A lone histidine stood among the many leucines, alanines and methionines of the binding site on this target, a tetratricopeptide repeat protein from Dyella.

Target sequence: MNPLAHSCDQTVIDRISALMQTSDSQALAAIDEAIAQWPSDTRLHLLRGAIFGHLARFDEARHALSRAVALDPDFAMARFMLGQLEIQSGHPTDALVVLQPLAEHGQDDAIRLFAAGLIDLLQNRLSTAAKFLRAGLNASPAYPALEPYIHSVLNGIGDAAGKRDSNVSPDLEIDQQANHLLLGDYLRSKH

Starting binder, a 65-residue minibinder: MSSEKEKKRLILLLRLYFVVFLYNFFMYIFGIDDPEEERKLRERMERDYDEAYEAYLRELEEDDE

Folding the sequences together gives this model.
């Protein structure tokens, strides 16, 4: 171990992963110990923020993610996650502010296109939001870590824009969405 | 007419999808290769998603009143 290195060794990340399987509090303690040794490793601050966000400890998540962005303002994933956290915690205007720099540095890679799409979505510009999100899914290089989330958001845009079948009641449409997500898993598990 | 209602519905959907975002981030950053670890994490994600979906439905019903 090199305590002067900027980034922790992968065994530290592996240990945090294992602890998360059994105890979120032990994972957080391990992250705090790692940050004491590698205070400039933006991945550790990102992980800390993600775990706090998972636990709905939004103020602590915001502070951790803000730290990651401050350490590396060009770390696109940290800024993107901070934007998602602001949405989750009920602060969509703050999400716009956080996401804007991603969209302003050109819109030719996946995460910048995703950010532009989410900005438009938060401003209720559904058609252009969908176009940006789809462009990001087709961008080269791809950003696979975000794709399942972006596909979900695109599905949600369709539902919120009133793409409901006019022959189906609103209650039935909601039930069909729930059934699609849950029934597929249920039927798969029966075999 | 209900531009603010449409915006709130979209925000609620984004909050629901935060579960999908976080778990896919965890799967990626941790590099889960062991099928049993992947299954455990996926099951945890599905439970959290179901809870978030129930909360989402309750918030939609309250807005209709």
């Amino acid at each position: 171990m090199n305590p002067l290195a900027h980034s922790c060794d992968q065994t530290v990340i592996d240990r945090i992963s294992a602890l998360m399987q059994t105890s979120d509090s032990q994972a957080l303690a391990a992250i705090d110990e790692a940050i004491a040794q590698w205070p400039s490793d933006t991945r550790l601050h990102l992980l800390r923020g993600a775990i706090f966000g998972h636990l709905a400890r939004f103020d602590e998540a915001r502070h951790a993610l803000s730290r990651a962005v401050a350490l590396d303002p060009d770390f696109a994933m940290a800024r993107f996650m901070l934007g998602q956290l602001e949405i989750q915690s009920g602060h969509p205007t703050d999400a716009l502010v956080v996401l804007q720099p991603l969209a302003e540095h050109g819109q030719d890679d996946a995460i910048r296109l995703f950010a532009a799409g989410l900005i438009d979505l938060l401003q209720n510009r559904l058609s252009t939001a969908a176009k940006f999100l789809r462009a990001g899914l087709n961008a080269s290089p791809a950003y696979p870590a975000l794709e399942p989330y972006i596909h979900s958001v695109l599905n949600g845009i369709g539902d919120a824009a009133g793409k409901r079948d006019s022959n189906v009641s609103p209650d039935l449409e909601i039930d069909q969405q729930a059934n699609h997500l849950l029934l597929g898993d249920y039927l798969r598990s029966k075999h | 007419m209900s531009s603010e209602k449409e915006k709130k519905r979209l925000i609620l959907l984004l909050r629901l999808y935060f579960v999908v975002f976080l778990y896919n981030f965890f799967m990626y950053i941790f590099g889960i290769d062991d099928p049993e670890e992947e299954r455990k994490l996926r099951e945890r994600m599905e439970r959290d998603y179901d809870e978030a979906y129930e909360a989402y439905l309750r918030e939609l019903e309250e807005d209709d009143e």

The complexes were predicted and their binding judged by computation, so nothing here was measured.

That histidine was the target's H54. The binder laid its first helix along the site, while its second helix reached toward the target's M20, D24 and H54. Each mutant carried one or more swaps in the binder and was compared with the baseline, the best design up to that point.

## Position 6

Engineered into the starting design, E6R tightened predicted binding. Near the beginning of the first helix, the glutamate had only grazed the target's N124, A160 and A161. The arginine rested against target L126, probably helped by its longer hydrocarbon stem, although binder F26 lost contact with target H54. E6R entered the baseline.

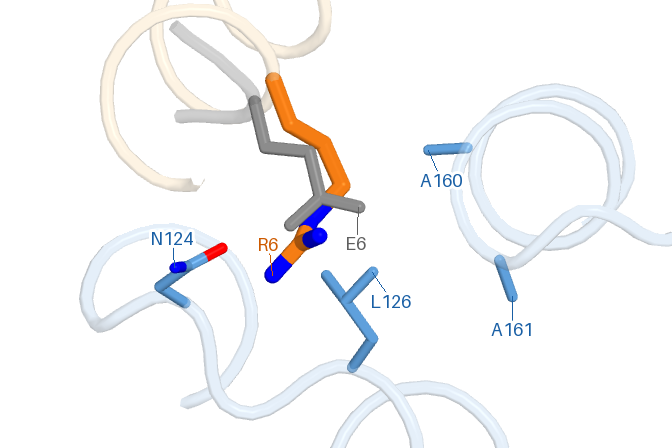
E6R near target N124, L126, A160 and A161, with the old side chain gray, the new one orange and target residues blue. Here and below, any dashes link polar atoms that lie close in one sampled model; only those that persist from model to model count as bonds in the text.

## Positions 23 and 40

Once Y23F/K40R was introduced, the design became a weaker binder in the model. Y23 had leaned on target H54 and hydrogen-bonded to it, whereas phenylalanine, lacking the hydroxyl, merely brushed target Y186. On the second helix, R40 kept little of the lysine's contact with target Q21. Either loss could have mattered, and both swaps were dropped.

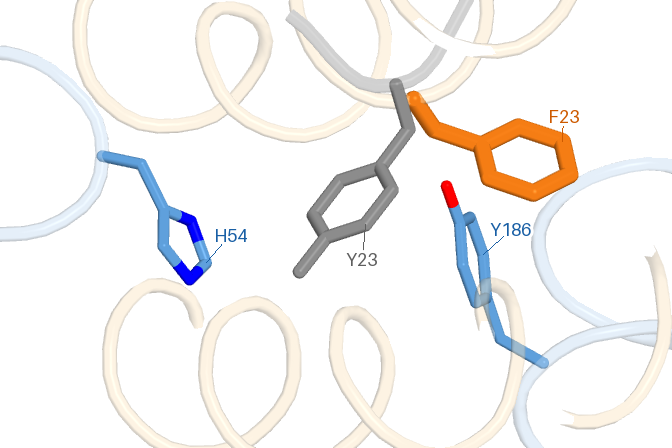
Y23F with target H54 and Y186.

## Position 7

For K7E, predicted binding was far lower. The lysine had lightly touched target L122 and N124, and the glutamate made similarly faint contact with target P92. The swap reversed a charge, but these contacts did not explain so large a drop. K7 stayed.

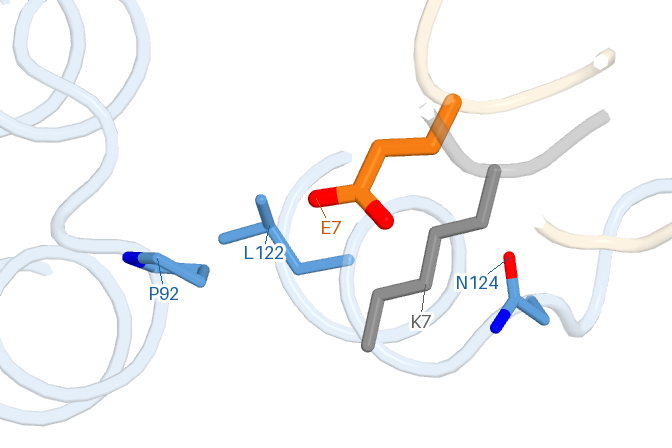
K7E with target P92, L122 and N124.

## Positions 6, 10 and 48

Computed affinity following R6F/L10V/D48I turned out much lower, and the binder could not be placed reliably. In the baseline, R6 had met target L126, L10 had nestled against target L121, L126 and A160, and D48 had hydrogen-bonded to target H54. Isoleucine cannot make that bond, but with all three positions changed, no single swap could be blamed. None was kept.

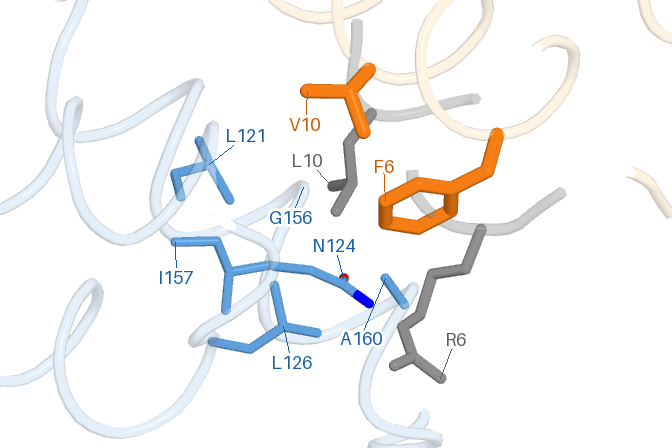
R6F/L10V laid onto the earlier design's pose, near target L121, N124, L126 and A160.

## Position 25

In this binder, F25Y sharply reduced predicted binding and left no trustworthy model of the complex. F25 had occupied a hydrophobic pocket formed by target L46, L47, A50, M77 and M81. Tyrosine adds only a hydroxyl, but that group probably found neither room nor a hydrogen-bond partner there. The phenylalanine remained.

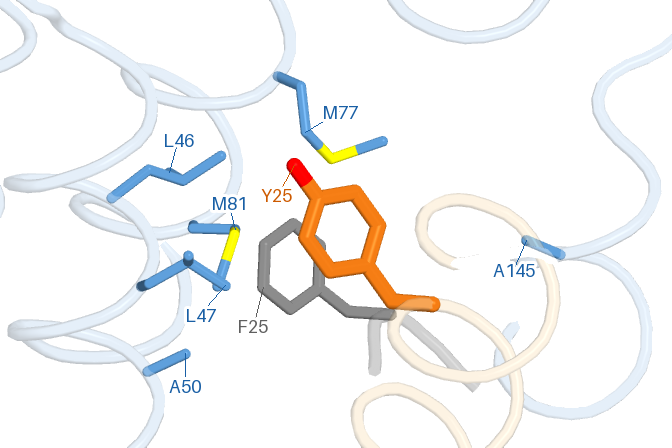
F25Y among target L46, L47, A50, M77 and M81.

## Positions 22 and 32

The L22V/I32T mutant was predicted to lose much of its affinity. L22 had spanned target A50 and H54, while the shorter valine reached only the histidine. In the binder's loop, threonine gave up the isoleucine's marginal contact with target S17. Binder F25 also slipped off target L47, so looser central packing was a plausible cause despite new contacts elsewhere. The baseline stood.

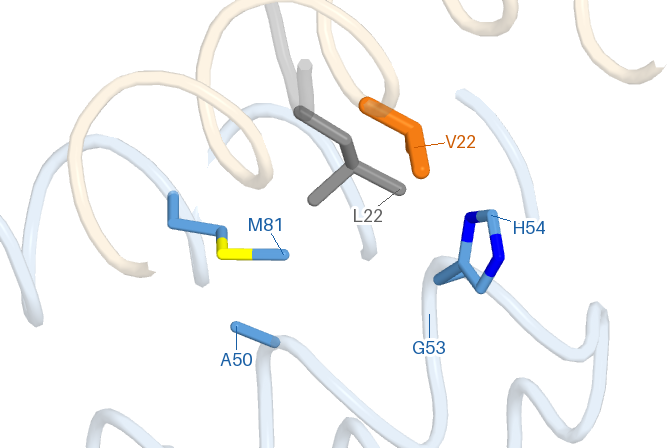
L22V with target A50, G53, H54 and M81.

## Positions 10 and 20

Built into the baseline, L10I/V20I strengthened modelled binding. I10 kept the leucine's contacts with target L121 and L126 but let go of A160. I20 still lay against target P148, exchanging Y149 for L183. Binder R6 and K7 also settled against target A161 and N124 respectively, and binder R44 gained a hydrogen bond to target H54. The benefit may have come from small adjustments along the interface, and the two swaps were carried forward together.

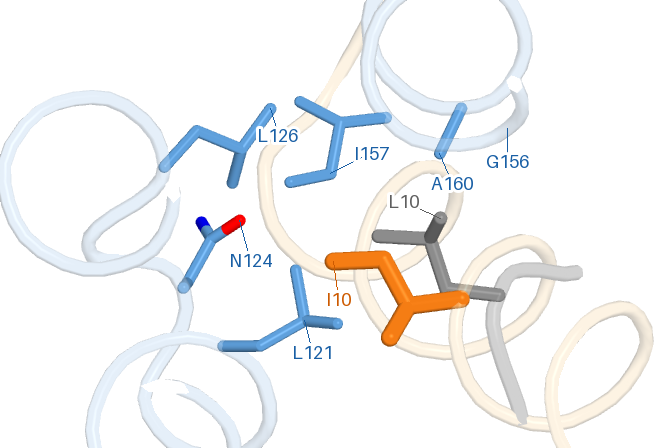
L10I with target L121, N124, L126 and A160.

## Positions 24 and 27

With N24G/M27K introduced, the design was expected to be a far weaker binder. N24 had rested on target P148, whereas glycine scarcely reached target A145. M27 had had no consistent partner, and its replacement put a positive charge near the target's K190. The binder moved, and its R6 and L13 lost contacts. Charge repulsion was a reasonable suspect, though this pair could not separate it from the glycine's effect. Both were discarded.

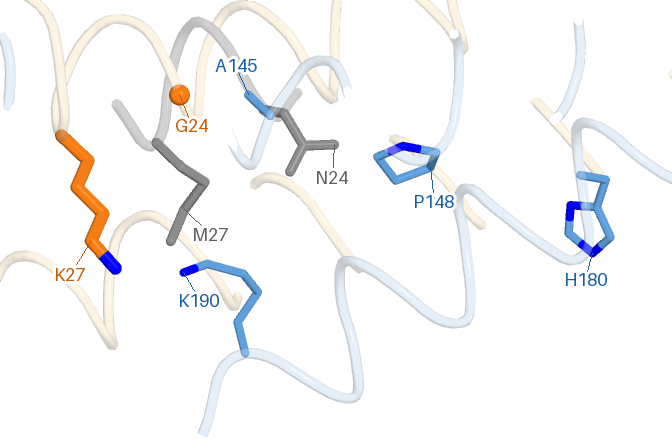
N24G/M27K with target A145, P148, H180 and K190.

## Positions 28 and 37

For Y28W/E37V, predicted binding held steady. Toward the end of the first helix, the larger tryptophan ring kept the tyrosine's contact with target A145 and added M77. Position 37 only skimmed target Q21 as either residue, and binder R6 lost target A161. The added contact brought no net gain, so the baseline was retained.

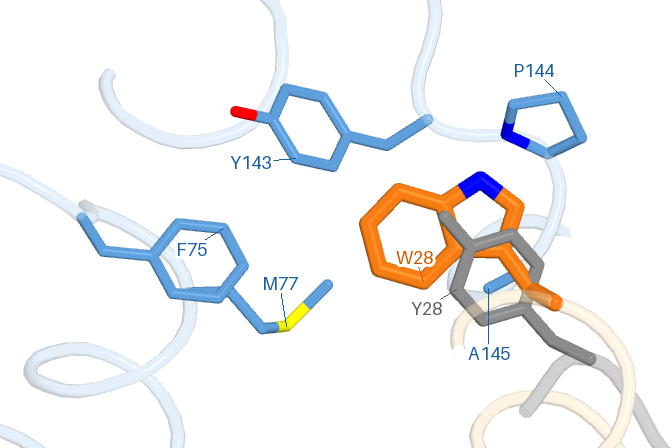
Y28W with target F75, M77, Y143 and A145.

## Positions 17, 30 and 44

Modelled affinity following Y17K/F30L/R44I came out far lower, with no dependable placement of the binder. Y17 had covered target Y149, S152 and V153, hydrogen-bonding to the S152 backbone. F30 had filled a patch made of target I13, I16, S17, M20 and L47. R44 had formed a salt bridge with target D24 and hydrogen bonds to H54 and the M20 backbone. Losing either ring or the arginine's polar network could have been costly, and all three residues were left as they had been.

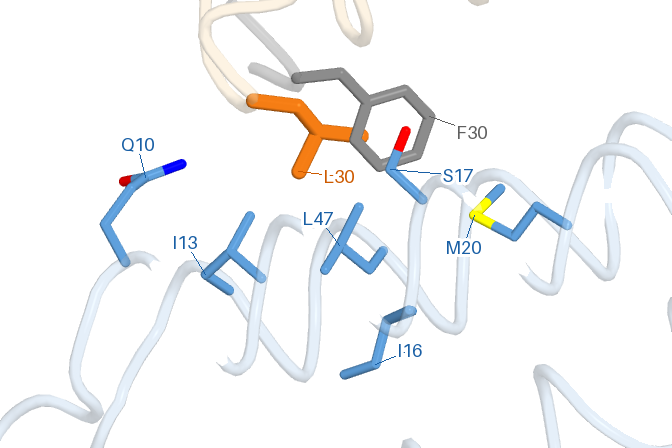
F30L among target I13, I16, S17, M20 and L47.

## Positions 28 and 55

In this binder, Y28W/A55E did not appreciably alter predicted binding. W28 again reached target M77 as well as A145, while position 55 stayed clear of the target before and after. Binder I20 lost target P148 and binder R44 lost its bond to target H54, perhaps offsetting the larger ring. Neither swap was adopted.

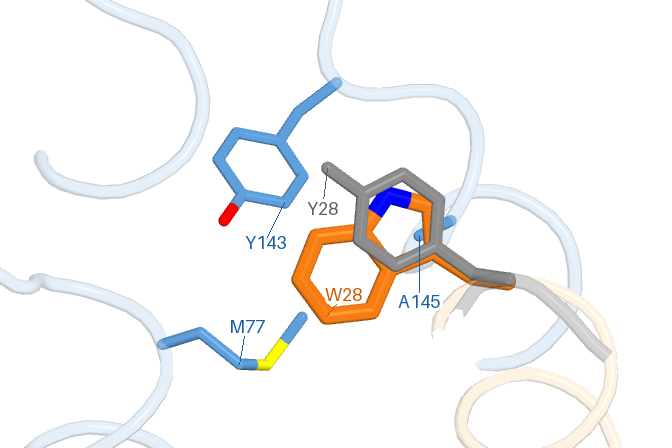
Y28W with target M77, Y143 and A145.

## Positions 8, 24 and 28

The K8R/N24G/Y28W mutant was predicted to gain affinity. Neither lysine nor arginine at position 8 engaged the target consistently, and G24 again gave up target P148. The binder repositioned, and W28 now lay against target F75, M77 and Y143 instead of A145. Binder I20 regained target Y149, while R6 lost target A161 and R44 its bond to target H54.

Removing the side chain at 24 may have let the tryptophan reach its aromatic neighbours, since Y28W had brought no gain in the mutants that kept N24. The result also suggested that M27K was the more likely liability in N24G/M27K. No swap here was tested alone, and all three joined the baseline.

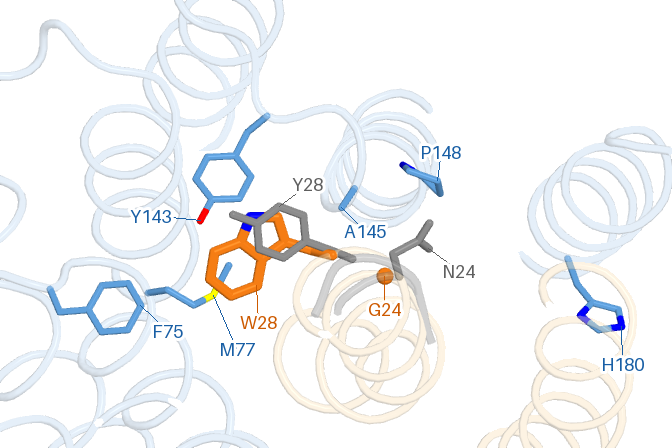
Y28W/N24G with target F75, M77, Y143, A145 and P148.

## Positions 18, 49 and 53

Introduced into the baseline, F18T/Y49R/Y53S greatly loosened predicted binding, and the complex could not be modelled with confidence. F18 had lain across target Q84 and Q88, a surface that threonine was probably too small to cover. Y49 and Y53 had no lasting target partners, but they may have supported the binder's own fold. The mutant was set aside.

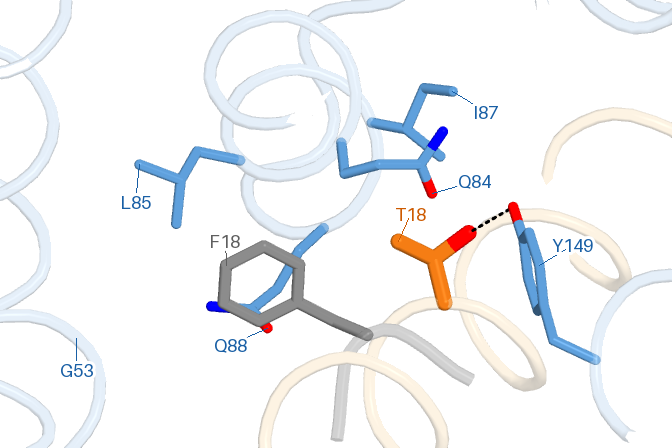
F18T with target G53, Q84, L85, I87 and Q88.

## Position 10

Once I10V was introduced, the design was computed to bind about as tightly as before. Both side chains touched target L121, so the isoleucine's extra carbon apparently mattered little. This hinted that valine was not the main problem in R6F/L10V/D48I, although the background differed. I10 was kept.

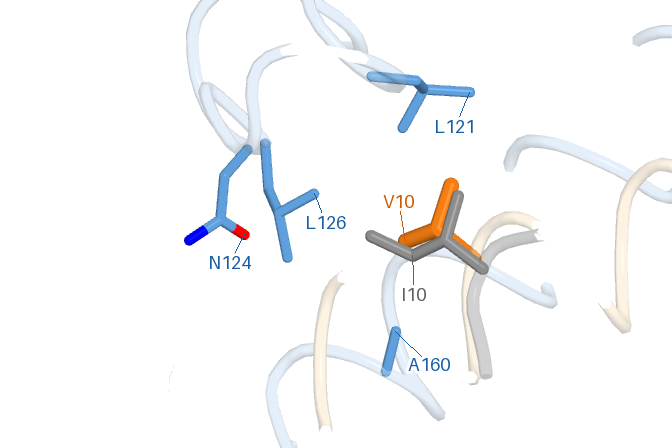
I10V with target L121, N124, L126 and A160.

## Positions 39, 44 and 60

For R39H/R44F/L60S, expected binding was much lower. Positions 39 and 60 lay away from the target before and after. F44 found no regular partner, forfeiting the arginine's salt bridge to target D24 and hydrogen bond to the M20 backbone. As the binder shifted, its R15 lost a bond to the target's Q88 backbone and its F30 lost target I16. The missing arginine was the likeliest cause, though it was not isolated. The baseline was unchanged.

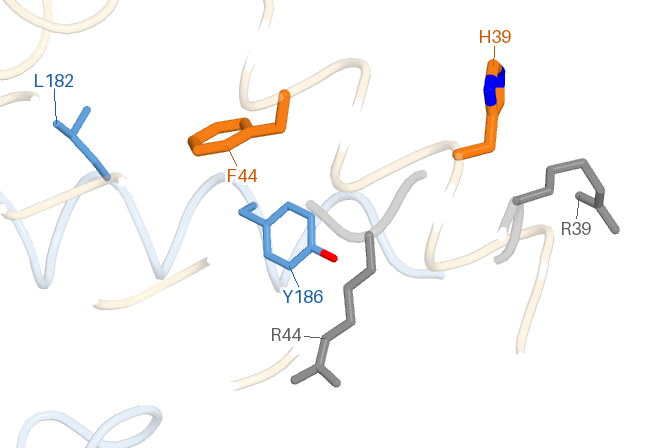
R44F/R39H with the old binder laid onto the new pose, near target L182 and Y186.

## Position 15

Predicted affinity following R15A turned out far lower, and the binder had no well-defined position. R15 had stretched along target I87 and Q88 and hydrogen-bonded to the Q88 backbone. Alanine offers neither that reach nor a side-chain donor, which probably accounted for the loss. R15 was retained.

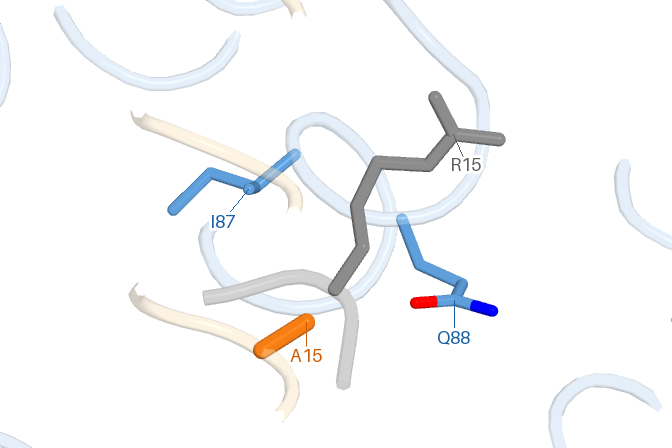
R15A laid onto the earlier design's pose, beside target I87 and Q88.

## What the target wanted

The best design overall was the K8R/N24G/Y28W mutant, which also carried E6R and L10I/V20I. Its interface was confidently modelled, and its predicted binding was far better than that of the start.

Final sequence: MSSEKRKRRIILLLRLYFVIFLYGFFMWIFGIDDPEEERKLRERMERDYDEAYEAYLRELEEDDE

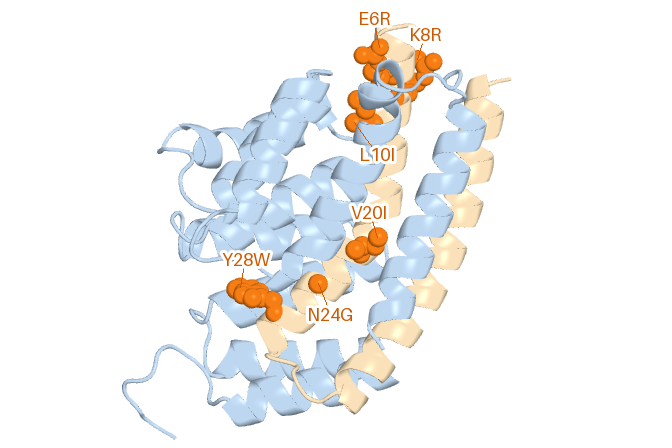
The final complex, with the target pale blue, the binder pale orange and side chains that differ from the start shown as orange spheres.

The predictions favored a broad hydrophobic face on the binder's first helix. Single swaps gave the clearest guidance: phenylalanine over tyrosine at 25 for the pocket around target L46 and M81, arginine at 15 for the target's Q88 backbone, arginine over glutamate at 6 beside target L126, and lysine over glutamate at 7. Position 10 accepted either isoleucine or valine against target L121.

Combined swaps supported, less directly, keeping aromatic rings at 17, 18 and 30, leucine at 22, tyrosine at 23, and the polar pair R44 and D48 facing target D24 and H54. Isoleucine at 20 came with a predicted gain, as did tryptophan at 28 when accompanied by G24 and R8. Binder L14, F21 and F26 also made extensive contact but were never varied.

The predictions argued against putting a hydroxyl into the hydrophobic pocket, shrinking the central side chains that covered the target, replacing the polar anchors with hydrophobic residues, or placing a positive charge near the target's K190.